# Mutating a minibinder against an HTH domain-containing protein from Bacteroides fragilis

Target, the B. fragilis HTH domain-containing protein: MKTLDRIRKIVQLHKLIQTERTGSSKKLSFSLNLSQRTVQLYLDELRDMGAEVLYDQIRCTYYYKNRFDIEFHLSIVVEEKNK

Starting minibinder: SSSESLEEIELIMKLAVLMLYREYERGKEPFDEDTYNEIVEEIEEEYKDDPEKAERAKEIFKKEWEKVKEKIKQ

The two are predicted to dock like this:
Amino acid sequence: MKTLDRIRKIVQLHKLIQTERTGSSKKLSFSLNLSQRTVQLYLDELRDMGAEVLYDQIRCTYYYKNRFDIEFHLSIVVEEKNK
Amino acid sequence: SSSESLEEIELIMKLAVLMLYREYERGKEPFDEDTYNEIVEEIEEEYKDDPEKAERAKEIFKKEWEKVKEKIKQ
């Protein structure tokens, strides 16, 4: 998979988690055209960036427990180094 | 790709640079000319049917790339 293809899928996953509309990892696998293993790897990449990603079995969705935004995270990294 | 909004393109480019910065934090040196050119080529291929999106994506990628490179030099 090319670099941008992977990045695009992670952004799509992030947006679904933000809006709490993911479904289970199996449904995400179909929605993103990825294996379930790859879905878990991308969830782990988001966690490595500081996201607390949890699964709500009643609503059948992943969600962020903390406020996590890719654009905000990148801004923090840049600002921290300058200060 | 053809259905992506400008906001989604911005997030994609910023995340691409962020992931390179994380590799740098792990002791690698990903901010080199070959890596830059490779990603620019991917952008041009991805958006070849929409030149305005291609140019906007390259502009965002270049801007974020340079911001992080300058930060690393400090």

Every structure and binding outcome here was predicted by computation, and none was measured.

## Glu23Gln

Glu23, on the binder's first helix, made no steady contact with the target. The Glu23Gln form was predicted to perform better than the starting design and became the current lead. Gln23 had no steady partner either, so the contacts did not explain the gain.

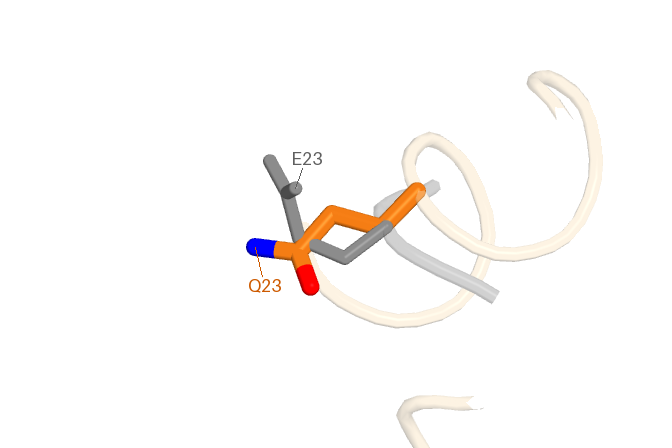
Glu23Gln, with the old side chain in gray and the new in orange; target residues, blue in these close-ups, are too distant to appear. Dashes in these pictures mark polar contacts in a single prediction; only those that persist from model to model count as bonds in the text.

## Arg22Trp

Next door, Arg22 hydrogen-bonded to the backbone of target Asp48 and lay against target Met49. With Arg22Trp present, the binder's predicted hold loosened, and the mutation was dropped. The indole rested on Asp48 but lost the hydrogen bond and the Met49 contact, probably because the rigid ring fitted poorly.

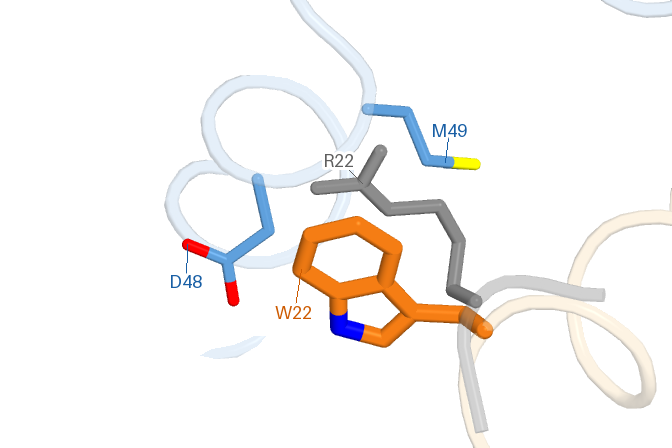
Arg22Trp beside target Asp48 and Met49.

## Arg22Val

The same arginine, with its links to target Asp48 and Met49, was next replaced by valine. This variant was predicted to associate far more readily and took over as the current lead. Val22 kept only the Met49 contact, while binder Met19 also reached Met49 and binder Arg26 settled against Asp48. A smaller, uncharged side chain may have let this stretch of helix sit more comfortably.

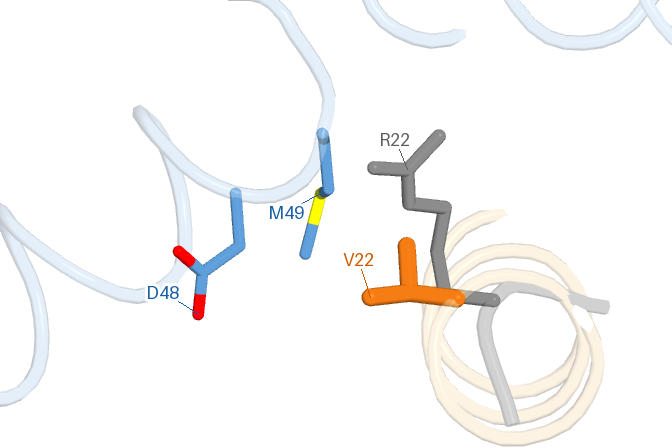
Arg22Val with target Asp48 and Met49.

## Met19Trp

Binder Met19 nestled among target Ile7, Ile10 and Met49. The Met19Trp form performed worse in the prediction than the current lead and was set aside. Trp19 left Ile10, spread toward target Thr3 and Arg6, and hydrogen-bonded to target Glu45. Meanwhile, binder Ile12 lost target Ile7 and Val11, suggesting that the bulky ring gained its contacts by disturbing the helix's nonpolar packing.

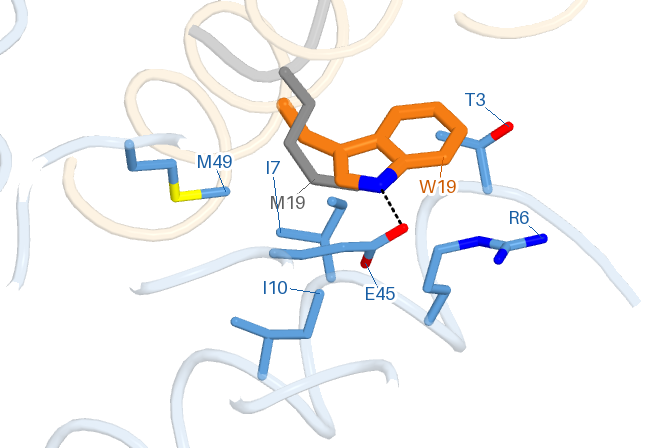
Met19Trp among target Thr3, Arg6, Ile7, Ile10, Glu45 and Met49.

## Glu4Asp and Leu15Ile

Glu4, in the binder's N-terminal loop, leaned on target Arg8 and formed a salt bridge with it. Leu15, on the first helix, touched target Ile7, Ile10, Val11, Met49 and Ile70. With both mutations present, the modelled hold loosened sharply, and neither was kept.

Asp4 retained the salt bridge without the packing, and Ile15 lost Ile10 and Met49. Isoleucine branches closer to the backbone and may have filled the pocket less well, but either mutation could have caused the drop.

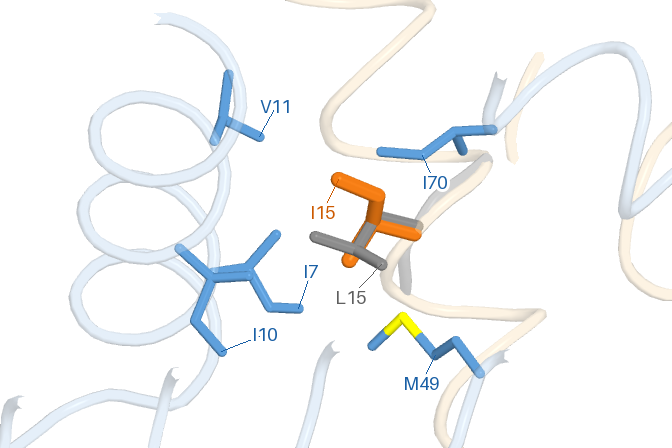
Leu15Ile with target Ile7, Ile10, Val11, Met49 and Ile70.

## Lys14Arg

Binder Lys14 lay along target Glu71 and Leu74, forming a salt bridge with the glutamate. The Lys14Arg variant was predicted to associate far less readily than the current lead and was discarded. Arg14 preserved those interactions, so the contacts left the result unexplained. Keeping the charge was apparently not enough.

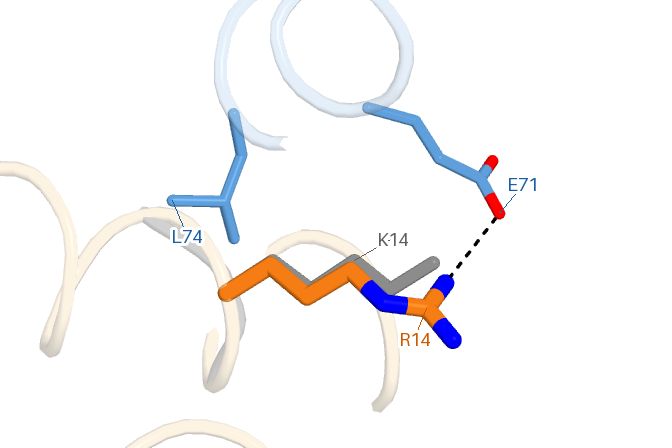
Lys14Arg next to target Glu71 and Leu74.

## Glu4Trp

Here binder Glu4, the loop residue paired with target Arg8, was mutated alone. Against the target, the Glu4Trp form was computed to perform far worse, and the current lead stayed. Trp4 found no steady contact, so the likely cost was losing both the charge pairing and the packing on Arg8.

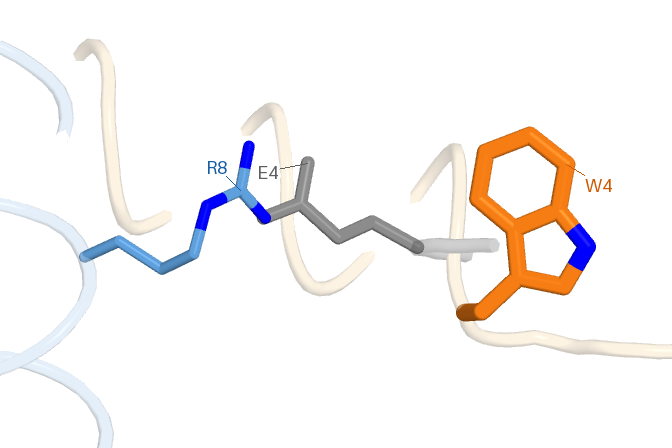
Glu4Trp near target Arg8.

## Leu18Arg and Glu42Asp

Binder Leu18 sat against target Met49, His73 and Leu74. Glu42, on the binder's second helix, packed against target Thr3 and Leu4, hydrogen-bonding to both backbones and the threonine side chain. With these mutations in place, the predicted hold weakened greatly, and the pair was rejected.

Arg18 kept Met49 but traded His73 and Leu74 for target Phe72, while Asp42 only grazed its former partners. A charge in a largely nonpolar site and an acid too short for its hydrogen bonds were both plausible causes.

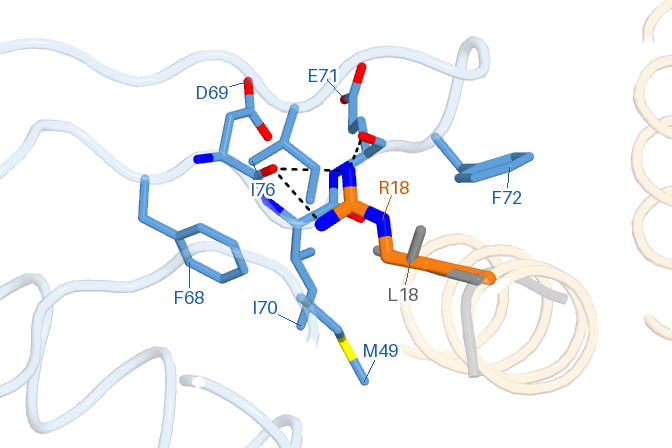
Leu18Arg with target Met49, Ile70, Glu71, Phe72 and nearby residues.

## Glu10Arg and Glu46Asp

Glu10, on the binder's first helix, sat near the like charge of target Glu71. Glu46, on the second, formed a salt bridge with target Arg8 but was also near target Asp5. The double variant was predicted to associate more readily and became the current lead.

Arg10 hardly touched Glu71 but removed the like-charge pairing. Asp46, still near Asp5, bridged to target Lys2 as well as Arg8, and binder Tyr47 gained a hydrogen bond to Arg8. Better charge matching probably helped, though neither mutation could be credited alone.

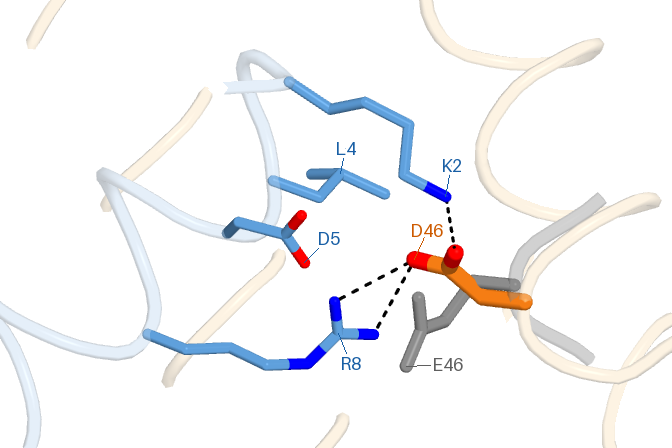
Glu46Asp with target Lys2, Leu4, Asp5 and Arg8.

## Leu18Ser and Tyr47Glu

This variant altered binder Leu18, which rested on target Met49, His73 and Leu74, and binder Tyr47, the hydrogen-bond partner of target Arg8. Its predicted performance fell far below the current lead's, so it went no further.

Ser18 scarcely reached the leucine's partners, and Glu47 made no steady contact despite a charge complementary to Arg8. The binder's third helix also lost contacts with target Val78 and Glu80. Either the emptied packing site or the missing hydrogen bond could have been responsible.

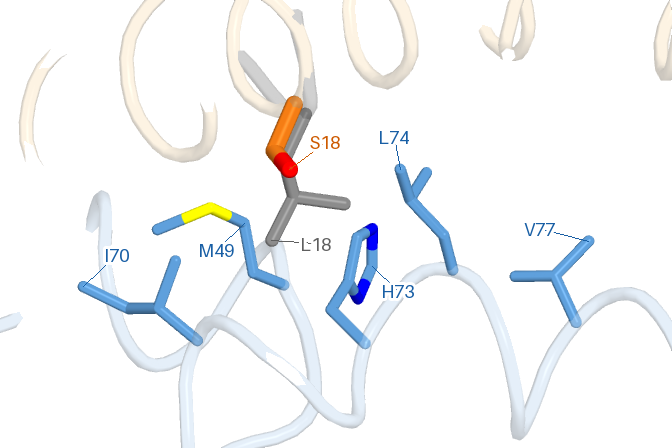
Leu18Ser facing target Met49, Ile70, His73, Leu74 and Val77.

## Asp46His

Binder Asp46 paired with target Lys2 and Arg8, with target Asp5 nearby. Once Asp46His was present, the computed hold loosened drastically, so aspartate stayed. His46 merely rested against Arg8, which also lost its packing with binder Glu4 and its hydrogen bond from binder Tyr47. An acid here seemed to organize the interactions around that arginine.

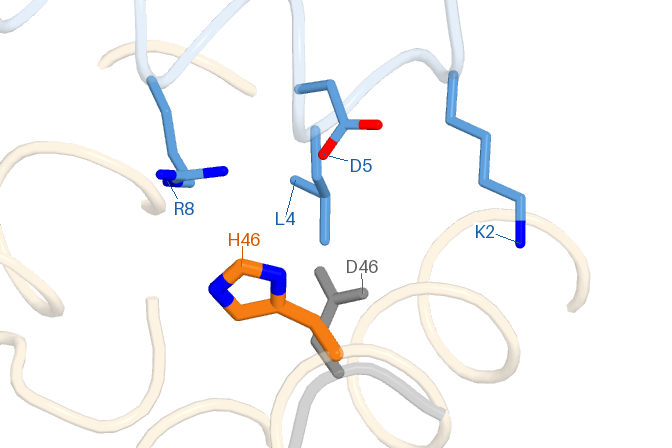
Asp46His near target Lys2, Leu4, Asp5 and Arg8.

## Arg10Asn and Lys67Arg

Binder Arg10 only brushed target Glu71, while Lys67, on the binder's third helix, packed against target Val78. This variant was predicted to associate about as readily as the current lead and was not adopted. Asn10 and Arg67 made much the same contacts as their predecessors, amid some reshuffling elsewhere. Unless the mutations offset each other, position 10 did not need a positive charge.

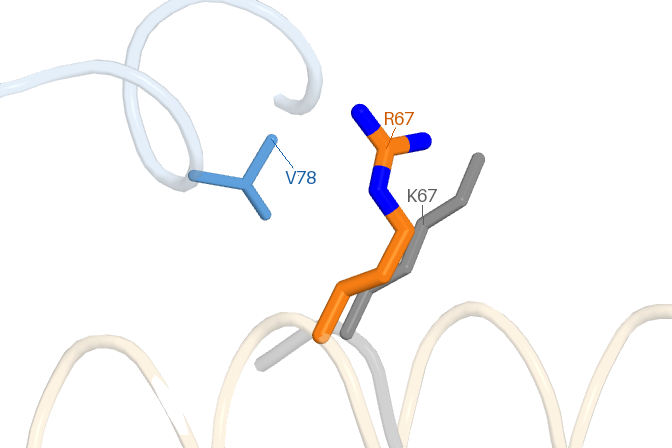
Lys67Arg beside target Val78.

## Thr35Val

Thr35, on the binder's second helix, had no steady target partner. The Thr35Val form performed on a par with the current lead in the prediction and was not retained. Val35 also stayed clear of the target, as might be expected for a similarly shaped residue away from the interface.

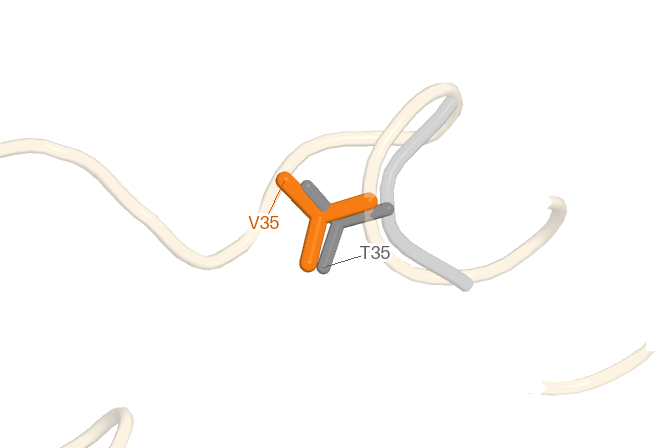
Thr35Val, with no target residue near enough to draw.

## Val22Gln

Binder Val22 touched target Met49. With Val22Gln present, the predicted hold stayed about the same, and valine was kept. Gln22 maintained that contact and restored the hydrogen bond to the target Asp48 backbone, while binder Arg26 lost its packing on Asp48. Since glutamine matched valine, the position seemed to want modest size and no charge more than a strictly hydrophobic residue.

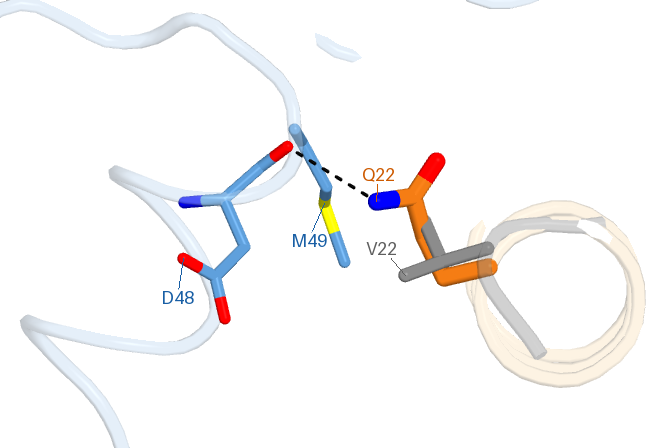
Val22Gln alongside target Asp48 and Met49.

## Ala16Trp

Ala16, on the binder's first helix, made only glancing contact with target Ile7. The Ala16Trp variant was modelled to associate about as readily as the current lead, which remained unchanged. Trp16 covered target Thr3, Leu4 and Ile7, but binder Met19 lost target Ile10, and binder Glu42 lost its packing and side-chain hydrogen bond with Thr3. The gains and losses may have cancelled.

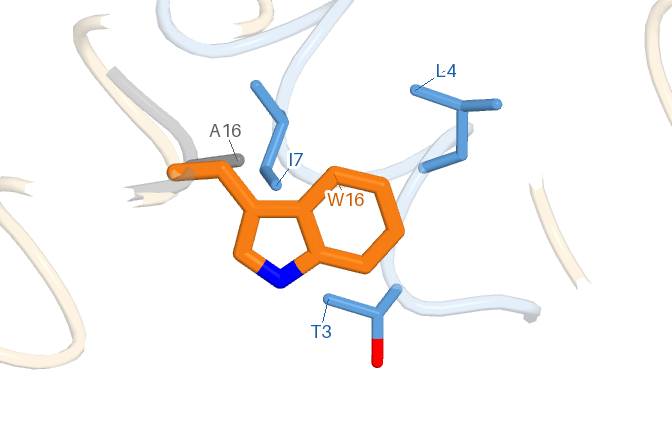
Ala16Trp with target Thr3, Leu4 and Ile7.

## Lys14Glu

This mutation reversed the charge of binder Lys14, which touched target Leu74 and salt-bridged to target Glu71. The Lys14Glu form was predicted to perform worse than the current lead and was dropped. Glu14 kept the packing but put like charges together. Repulsion probably contributed, although arginine's large loss suggested that this site also depended on something particular to lysine.

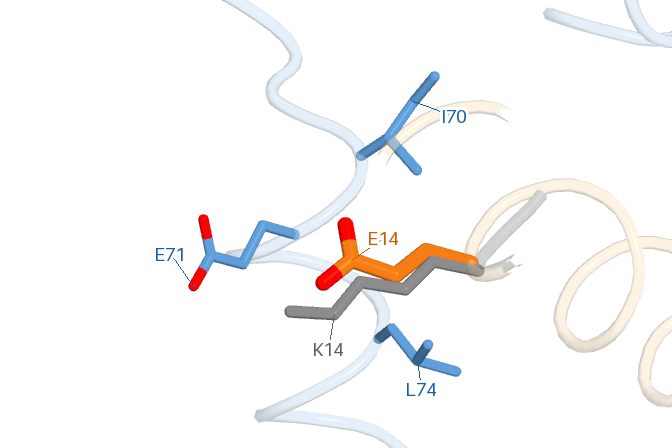
Lys14Glu near target Ile70, Glu71 and Leu74.

## Glu29Met

Glu29, in a binder loop, had no steady contact with the target. With Glu29Met present, the modelled hold loosened, and the mutation was left out. Met29 found no partner either. Farther away, binder Glu42 lost its side-chain hydrogen bond to target Thr3 while other packing appeared nearby, but the contacts offered no clear explanation.

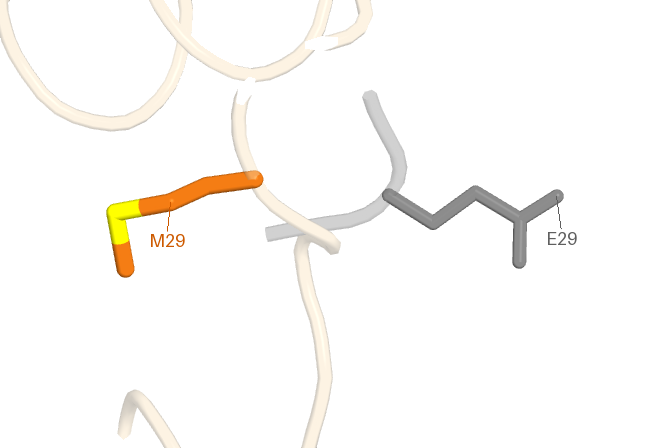
Glu29Met, with the previous binder overlaid on the new pose and no target residue close enough to show.

## The final design

The best design overall carried Glu10Arg, Arg22Val, Glu23Gln and Glu46Asp. It had a confidently modelled interface and was predicted to bind far better than the starting design.

Final sequence: SSSESLEEIRLIMKLAVLMLYVQYERGKEPFDEDTYNEIVEEIEEDYKDDPEKAERAKEIFKKEWEKVKEKIKQ

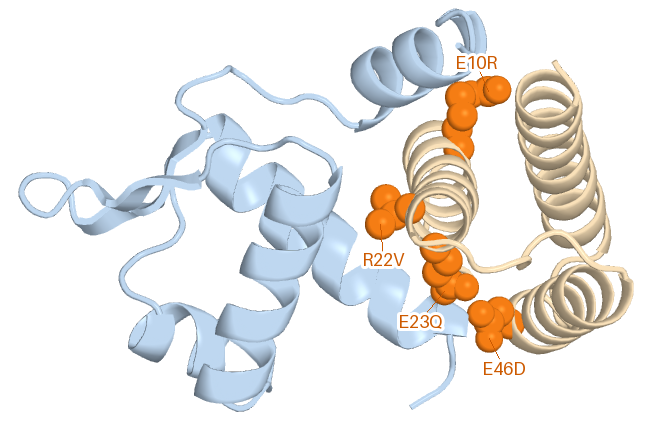
The final complex, with the target in pale blue, the binder in pale orange and side chains that differ from the start as orange spheres.

## What this target wants from a binder

The predictions favored an aliphatic face on the binder's first helix. Leu11, Leu15, Leu18 and Met19 covered the target surface formed by Ile7, Ile10, Val11, Met49, Ile70 and Leu74, although Leu11 was never varied and Leu15 and Leu18 changed only in double variants. Position 22 did best with a modest, uncharged side chain touching target Met49, either valine or glutamine.

Around that core, the models favored acids at binder positions 4 and 46 facing target Arg8, and specifically lysine at 14 facing target Glu71. The best design also lacked an acid at 10, used Glu42 to reach the backbone of target Thr3 and Leu4, and used Tyr47 to hydrogen-bond to target Arg8, though none of these was tested in isolation.

The predictions argued against tryptophan at binder positions 4, 19 and 22, histidine at 46, and arginine or glutamate at 14. More tentatively, they disfavored isoleucine at 15 and polar or charged residues at 18. Extra contacts alone did not ensure better predicted binding, and conservative swaps were not always safe.